Nanobody edits against a MerR family regulator

The target is a MerR family transcriptional regulator from Bacilli, possibly a single domain of it: MAYTYTLKDIIEITGVTKRTLHYYDEIGLLVPDKNDKNYRVYKQQDLEKLQKILILKSFDFVIAIIIQ

The starting binder is a nanobody, numbered sequentially along its chain: QVKLEESGGGSVQAGGSLRLSCAASGHTSNIFAMGWFRQVPGKEREGVALIYVDDGSTWYADSVRDRFTISQDNAKNTVYLQMNSLKLEDTAIYYCTQAQLLRSRGGDDNIVWGQGTQVTVSS

Co-folded model of the target and the binder:
Amino acid sequence: MAYTYTLKDIIEITGVTKRTLHYYDEIGLLVPDKNDKNYRVYKQQDLEKLQKILILKSFDFVIAIIIQ
Amino acid sequence: QVKLEESGGGSVQAGGSLRLSCAASGHTSNIFAMGWFRQVPGKEREGVALIYVDDGSTWYADSVRDRFTISQDNAKNTVYLQMNSLKLEDTAIYYCTQAQLLRSRGGDDNIVWGQGTQVTVSS
Repeated sequence: MAYTYTLKDIIEITGVTKRTLHYYDEIGLLVPDKNDKNYRVYKQQDLEKLQKILILKSFDFVIAIIIQ
Repeated sequence: QVKLEESGGGSVQAGGSLRLSCAASGHTSNIFAMGWFRQVPGKEREGVALIYVDDGSTWYADSVRDRFTISQDNAKNTVYLQMNSLKLEDTAIYYCTQAQLLRSRGGDDNIVWGQGTQVTVSS
């Protein structure tokens, strides 16, 4: 069984806001899948990517680095 | 549960080089990232260099790009910061830091810091 996370799970794990996650989705930085109810579904690799983004921000490295 | 041991700090003349080391011990199997911050007294800490363990990608502050190199030795859970062409403004306390992979709700996710090592660059 593949482990997945709800938007609420991601907020609880990482402390990011719902607004931030929606913004990352809108700009293409972190785009989760959606289920049949149109709710966001995050996979482990999405959580890992989000963690990389958060660590880069804590180092004050410019977010443009992520676009690769 | 992860301990960081820093070494390699000291005094050097401008234009010189130093190599910092940071060895991680304890529960090292989930180390996700390691890096270096520095702090000049009276100023905020600034990120210097960062390496992600999974793909080896590296990131640098603009002020140190092309002069500093972060590298890892996965066999020893150790990262290095090679500092070349040192300038007076590189004088600071350098802190090693480590983050473990976030896995699930309520997992261990705290960032770990070393005690810091002084780097002093003189003219």

All structures and binding effects here are computed rather than measured, and may be mistaken.

Trial 1. In the binder, CDR1 residue F32 rests against target E48, Q51, K52 and I55, while CDR2 residue D54 forms a salt bridge with target K52 near the like-charged E48. Does making F32L and D54S together gain or lose predicted affinity compared with the starting design? Result: It loses a great deal, and the start remains the current lead. No reliable pose emerges. Losing the ring, the salt bridge or both could be responsible.

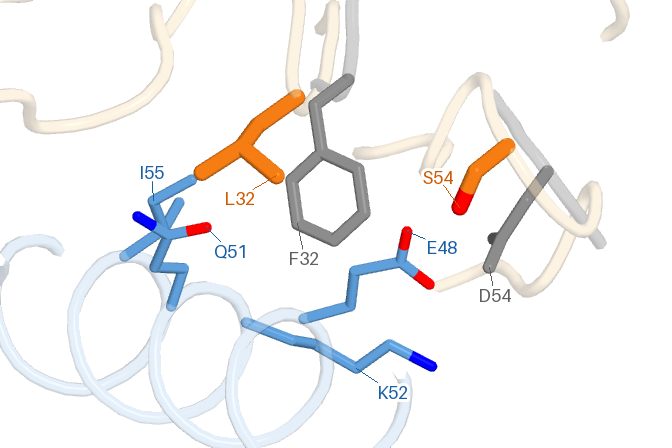
F32L and D54S beside target E48, Q51, K52 and I55, with old side chains gray, new ones orange and target residues blue. Only one of the repeated predictions is pictured each time, with dashes for its possible hydrogen bonds; the description keeps to bonds found in a majority of the models.

Trial 2. Binder L50, in CDR2, touches target I55, L56 and F59. If L50D is introduced, does predicted binding go down? Result: Yes, it drops sharply, and the binder cannot be placed with confidence. Burying a charged carboxylate against three hydrophobic side chains is probably costly.

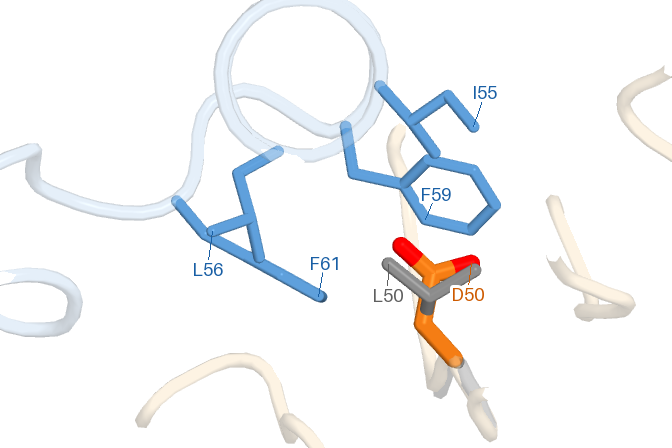
L50D laid onto the earlier pose, with target I55, L56, F59 and F61.

Trial 3. What would you expect from L50S, at the same binder leucine facing target I55, L56 and F59? Result: Much weaker predicted binding, with no dependable pose. Serine is uncharged, but probably too small and polar to cover this greasy patch.

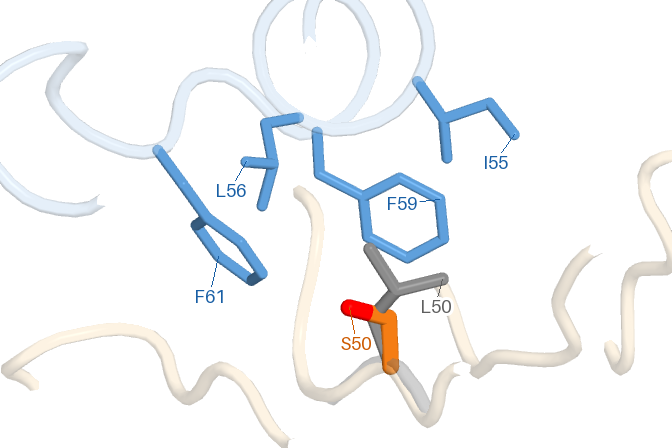
L50S laid onto the earlier pose, with target I55, L56, F59 and F61.

Trial 4. Binder F32 lies against target E48, Q51, K52 and I55. Does F32A gain or lose predicted affinity? Result: It loses heavily, and the binder's placement becomes uncertain. A lone methyl group probably leaves too much space unfilled against the target helix.

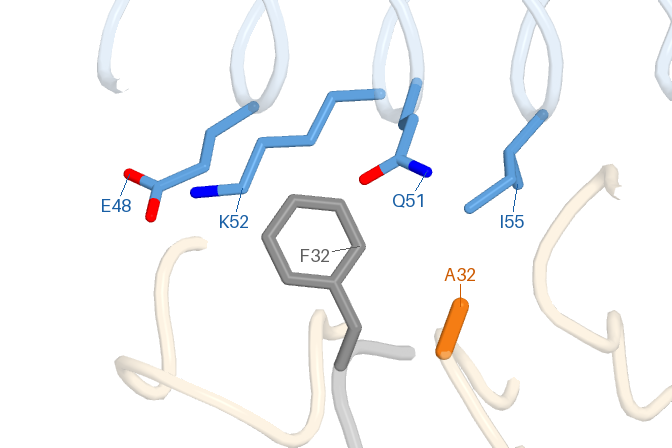
F32A with target E48, Q51, K52 and I55.

Trial 5. Binder Y52, in CDR2, contacts target K52, I55 and L56 and hydrogen-bonds to the backbone of that lysine. With Y52W, does predicted binding go down? Result: Yes, steeply, and no trustworthy pose is found. Tryptophan's double ring may be too bulky for the site.

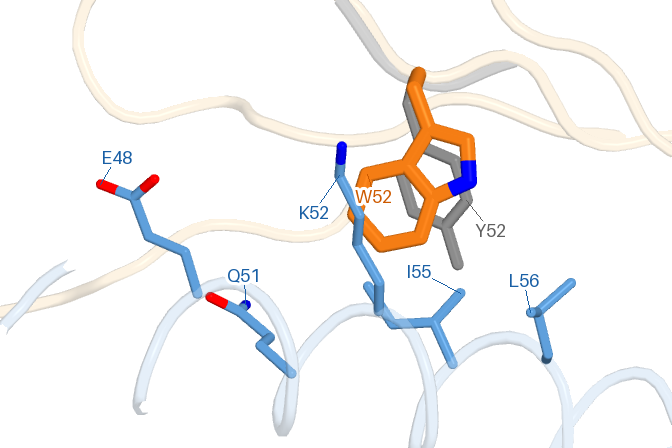
Y52W laid onto the earlier pose, with target E48, Q51, K52, I55 and L56.

Trial 6. In the binder's CDR3, R103 hydrogen-bonds through its backbone to target Y5, and D109 has no consistent target contact. What might R103L with D109A do to binding? Result: The pair is predicted to weaken it greatly, leaving no convincing pose. The contacts do not explain this, since leucine could make the same backbone bond. Either charged residue may help shape the loop.

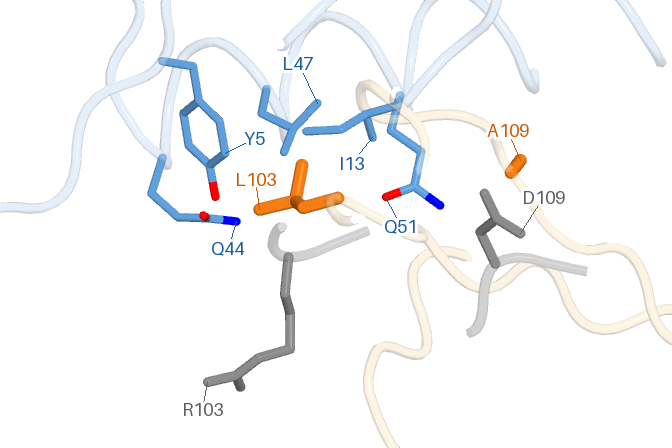
R103L and D109A laid onto the earlier pose, with target Y5, I13, Q44, L47 and Q51.

Trial 7. F32Y adds a hydroxyl to the binder ring touching target E48, Q51, K52 and I55. Is predicted affinity gained or lost? Result: Much is lost, and the pose is unreliable. The hydroxyl may be hard to accommodate in this design, though there are no contacts to confirm that.

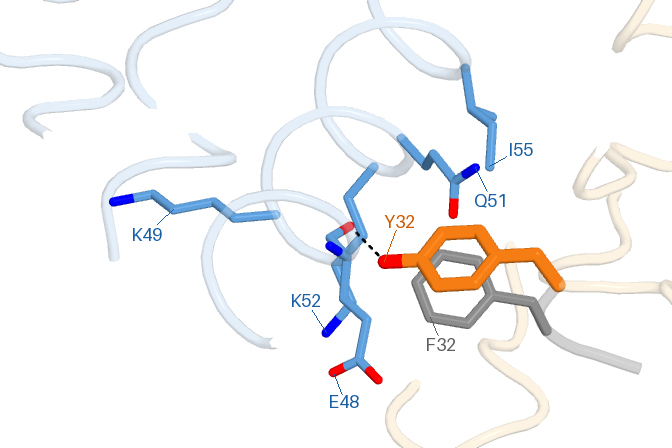
F32Y with target E48, K49, Q51, K52 and I55.

Trial 8. Binder Y52 touches target K52, I55 and L56 and bonds to the lysine's backbone, while binder W59, also in CDR2, lies on target L56 and F61. With Y52F and W59Y together, does predicted binding go down? Result: No, it goes up, and this variant becomes the current lead. Both new rings keep those packing partners, although the hydrogen bond disappears with the hydroxyl. The smaller side chains may fit the hydrophobic surface better, but neither edit can be credited alone.

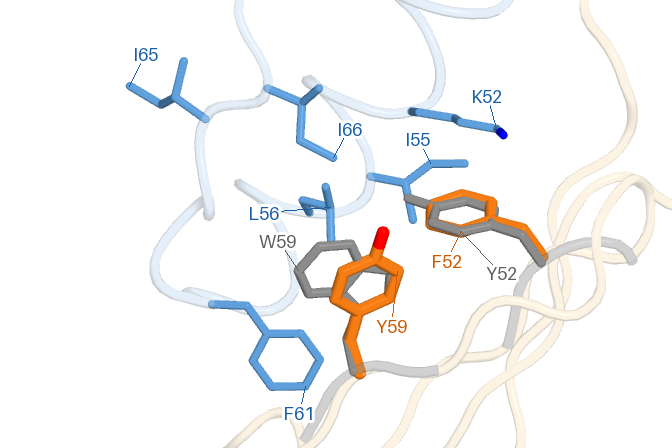
Y52F and W59Y with target K52, I55, L56, F61, I65 and I66.

Trial 9. In the current lead, binder F52 covers target K52, I55 and L56. What would you expect F52T to do? Result: It weakens predicted binding. Threonine makes no lasting target contact. Binder F32 also loses target E48 and Q51, and binder L50 loses target I55. Binder A99 picks up target I55, and binder L101 gains target Q51 and K52, but these apparently cannot replace a ring that spans the helix surface.

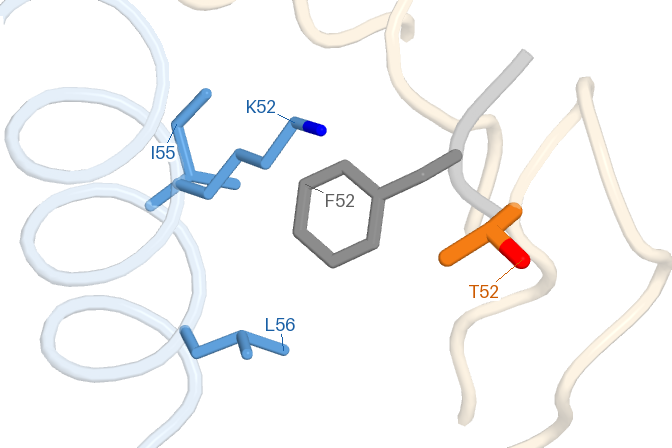
F52T with target K52, I55 and L56.

Trial 10. Binder Y59 sits against target L56 and F61. Does Y59R gain or lose predicted affinity relative to the current lead? Result: It loses affinity. Arginine still reaches both residues, but binder L50 no longer touches target L56. A flexible, charged chain probably suits this nonpolar patch less well than a ring.

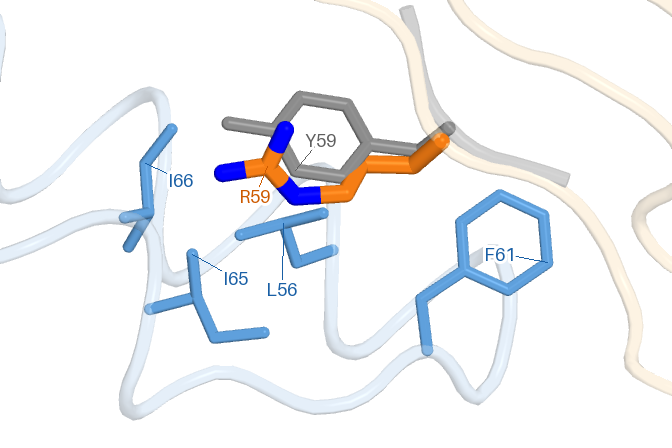
Y59R with target L56, F61, I65 and I66.

Trial 11. Binder F32 still contacts target E48, Q51, K52 and I55. If F32L alone is added to the current lead, does predicted binding go down? Result: No, it rises, and the edit joins Y52F and W59Y in the current lead. Leucine touches only target Q51 and K52. Binder Q100 loses its backbone bond to target Q51, and binder L102 stops packing against target I13 and Q51, so the contacts do not explain the gain. Leucine may simply fit more comfortably. The loss in trial 1 could therefore reflect D54S or the different residues then at binder positions 52 and 59.

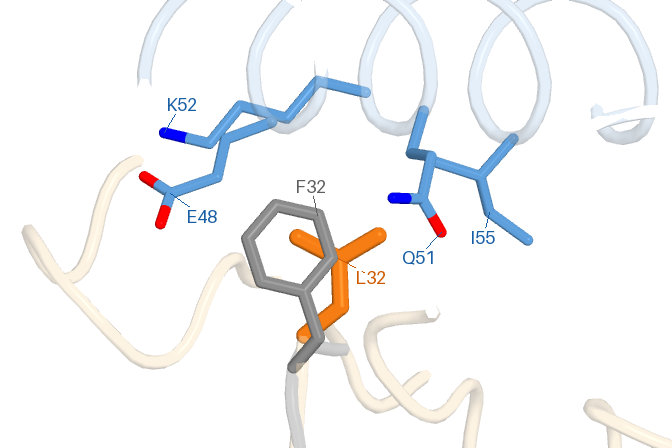
F32L with target E48, Q51, K52 and I55.

Trial 12. Binder L102, in CDR3, makes a backbone hydrogen bond to target Q51. How would you expect L102Y to affect binding? Result: It is predicted to weaken it. Tyrosine lies against target I13, T14 and Q51, but the hydrogen bond is gone. The larger ring may push the loop away from its bonding position.

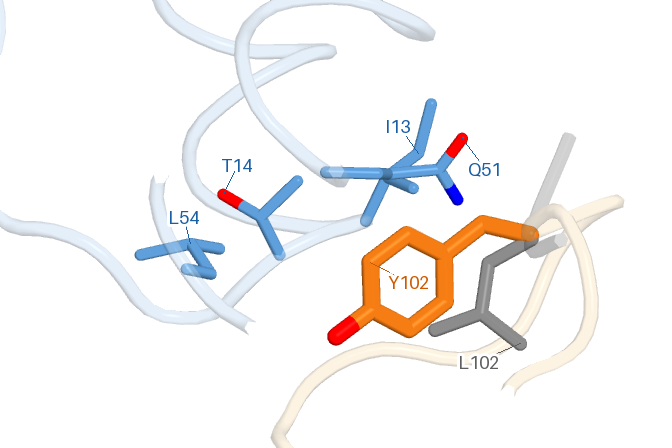
L102Y with target I13, T14, Q51 and L54.

Trial 13. Binder L101, also in CDR3, leans on target E48. Does L101I gain or lose predicted affinity? Result: It loses affinity. Isoleucine keeps that contact, binder Q100 and L102 gain backbone bonds to target Q51 and Q44 respectively, and L102 packs against Q51. These additions do not account for a loss, though branching close to the backbone might strain the loop.

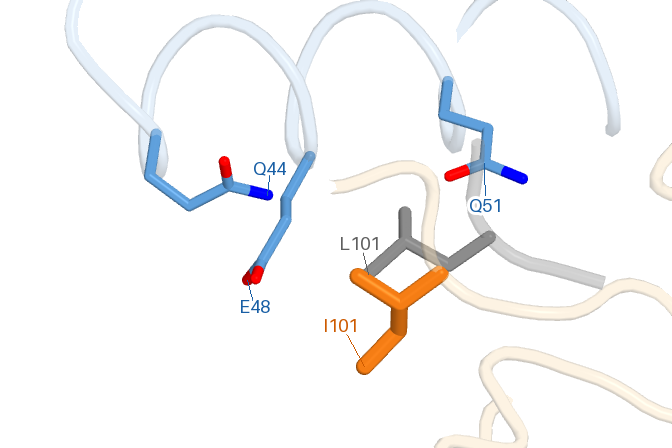
L101I with target Q44, E48 and Q51.

Trial 14. Binder L50 meets target I55, L56 and F59 in the current lead. With L50R, does predicted binding go down? Result: Yes, by a wide margin. Arginine retains target I55 and L56 but loses F59. Together with aspartate and serine, this suggests that the patch tolerates polar groups poorly, whatever their charge.

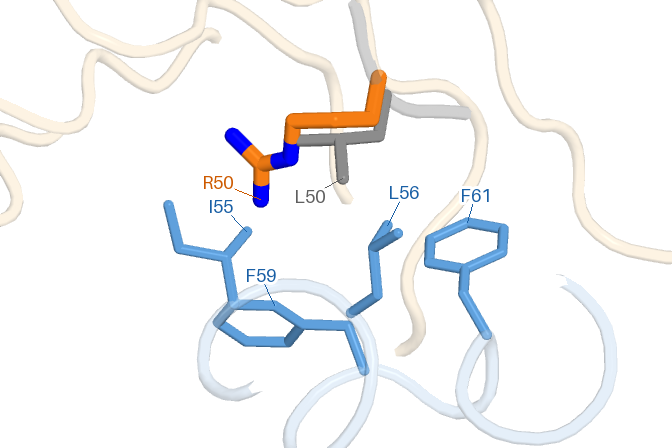
L50R with target I55, L56, F59 and F61.

Trial 15. Binder G35, in CDR1, only grazes target F59. What would you expect from G35F? Result: Far weaker predicted binding. The ring reaches target I55 and F59, and binder L102 regains packing against target I13 and Q51. However, binder L50 loses target I55 and binder Y59 loses target A64. The added bulk probably crowds the CDR2 side chains off their partners.

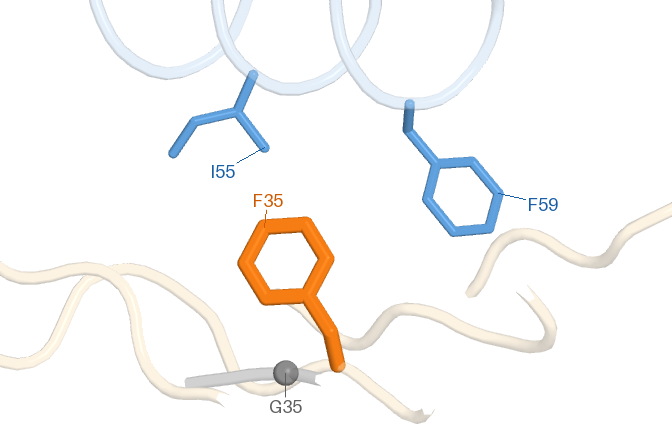
G35F with target I55 and F59.

Trial 16. Binder L32 touches target Q51 and K52, and binder D54 forms its salt bridge with that lysine, close to target E48. Do L32Y and D54N together gain or lose predicted affinity? Result: They lose affinity. Tyrosine keeps both contacts, adds target I55 and hydrogen-bonds to the backbone of target E48, while asparagine only brushes E48. Binder S57 and Y59 now hydrogen-bond to target K52, and Y59 also packs against it. These gains may not repay the lost salt bridge, but tyrosine at binder position 32 also fared poorly in trial 7, so either edit could be responsible.

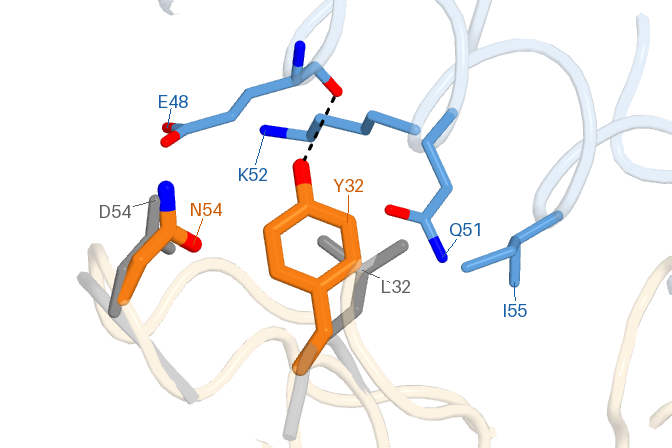
L32Y and D54N with target E48, Q51, K52 and I55.

The best design overall comes from trial 11 and carries F32L, Y52F and W59Y. It is predicted to bind better than the start, with moderate confidence in the modelled interface.

Its sequence is: QVKLEESGGGSVQAGGSLRLSCAASGHTSNILAMGWFRQVPGKEREGVALIFVDDGSTYYADSVRDRFTISQDNAKNTVYLQMNSLKLEDTAIYYCTQAQLLRSRGGDDNIVWGQGTQVTVSS

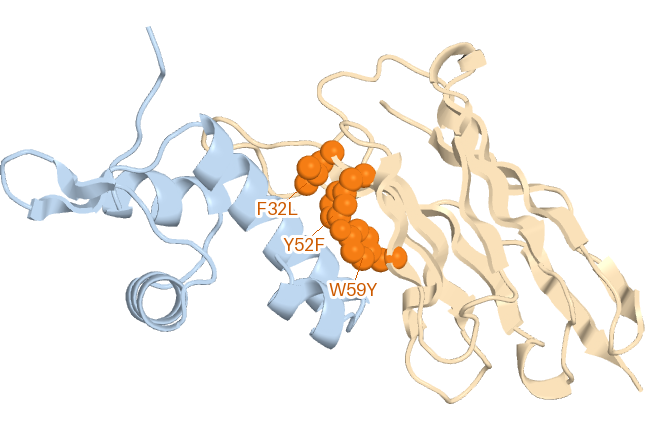
The final complex, with the target pale blue, the binder pale orange and side chains that differ from the start as orange spheres.

The predictions favor a binder that covers the target's hydrophobic I55, L56, F59 and F61 with well-fitted nonpolar or aromatic side chains. In the binder, that means leucine at 50 and a single ring at 52, with framework F37 against target F59 and A99 against target I55. The favored pairing is F52 with Y59, whose ring meets target L56, F61 and A64 and whose side chain can supply the modelled hydrogen bond to target Q68. Alongside that pair, leucine is preferred at binder position 32.

On the polar side of the site, the predictions favor keeping binder D54 for its salt bridge with target K52, although it is never edited alone. In CDR3, they favor L101 against target E48 and L102 with its backbone bonded to target Q51. Binder R103, also never edited alone, forms a salt bridge with target E48 in the final model.

In the binder, the predictions argue against polar or charged residues at 50, threonine or tryptophan at 52, arginine at 59, alanine or tyrosine at 32, isoleucine at 101, and added rings at 35 or 102. Several of these variants add contacts yet lose predicted affinity, so fit appears to matter more than extra contact.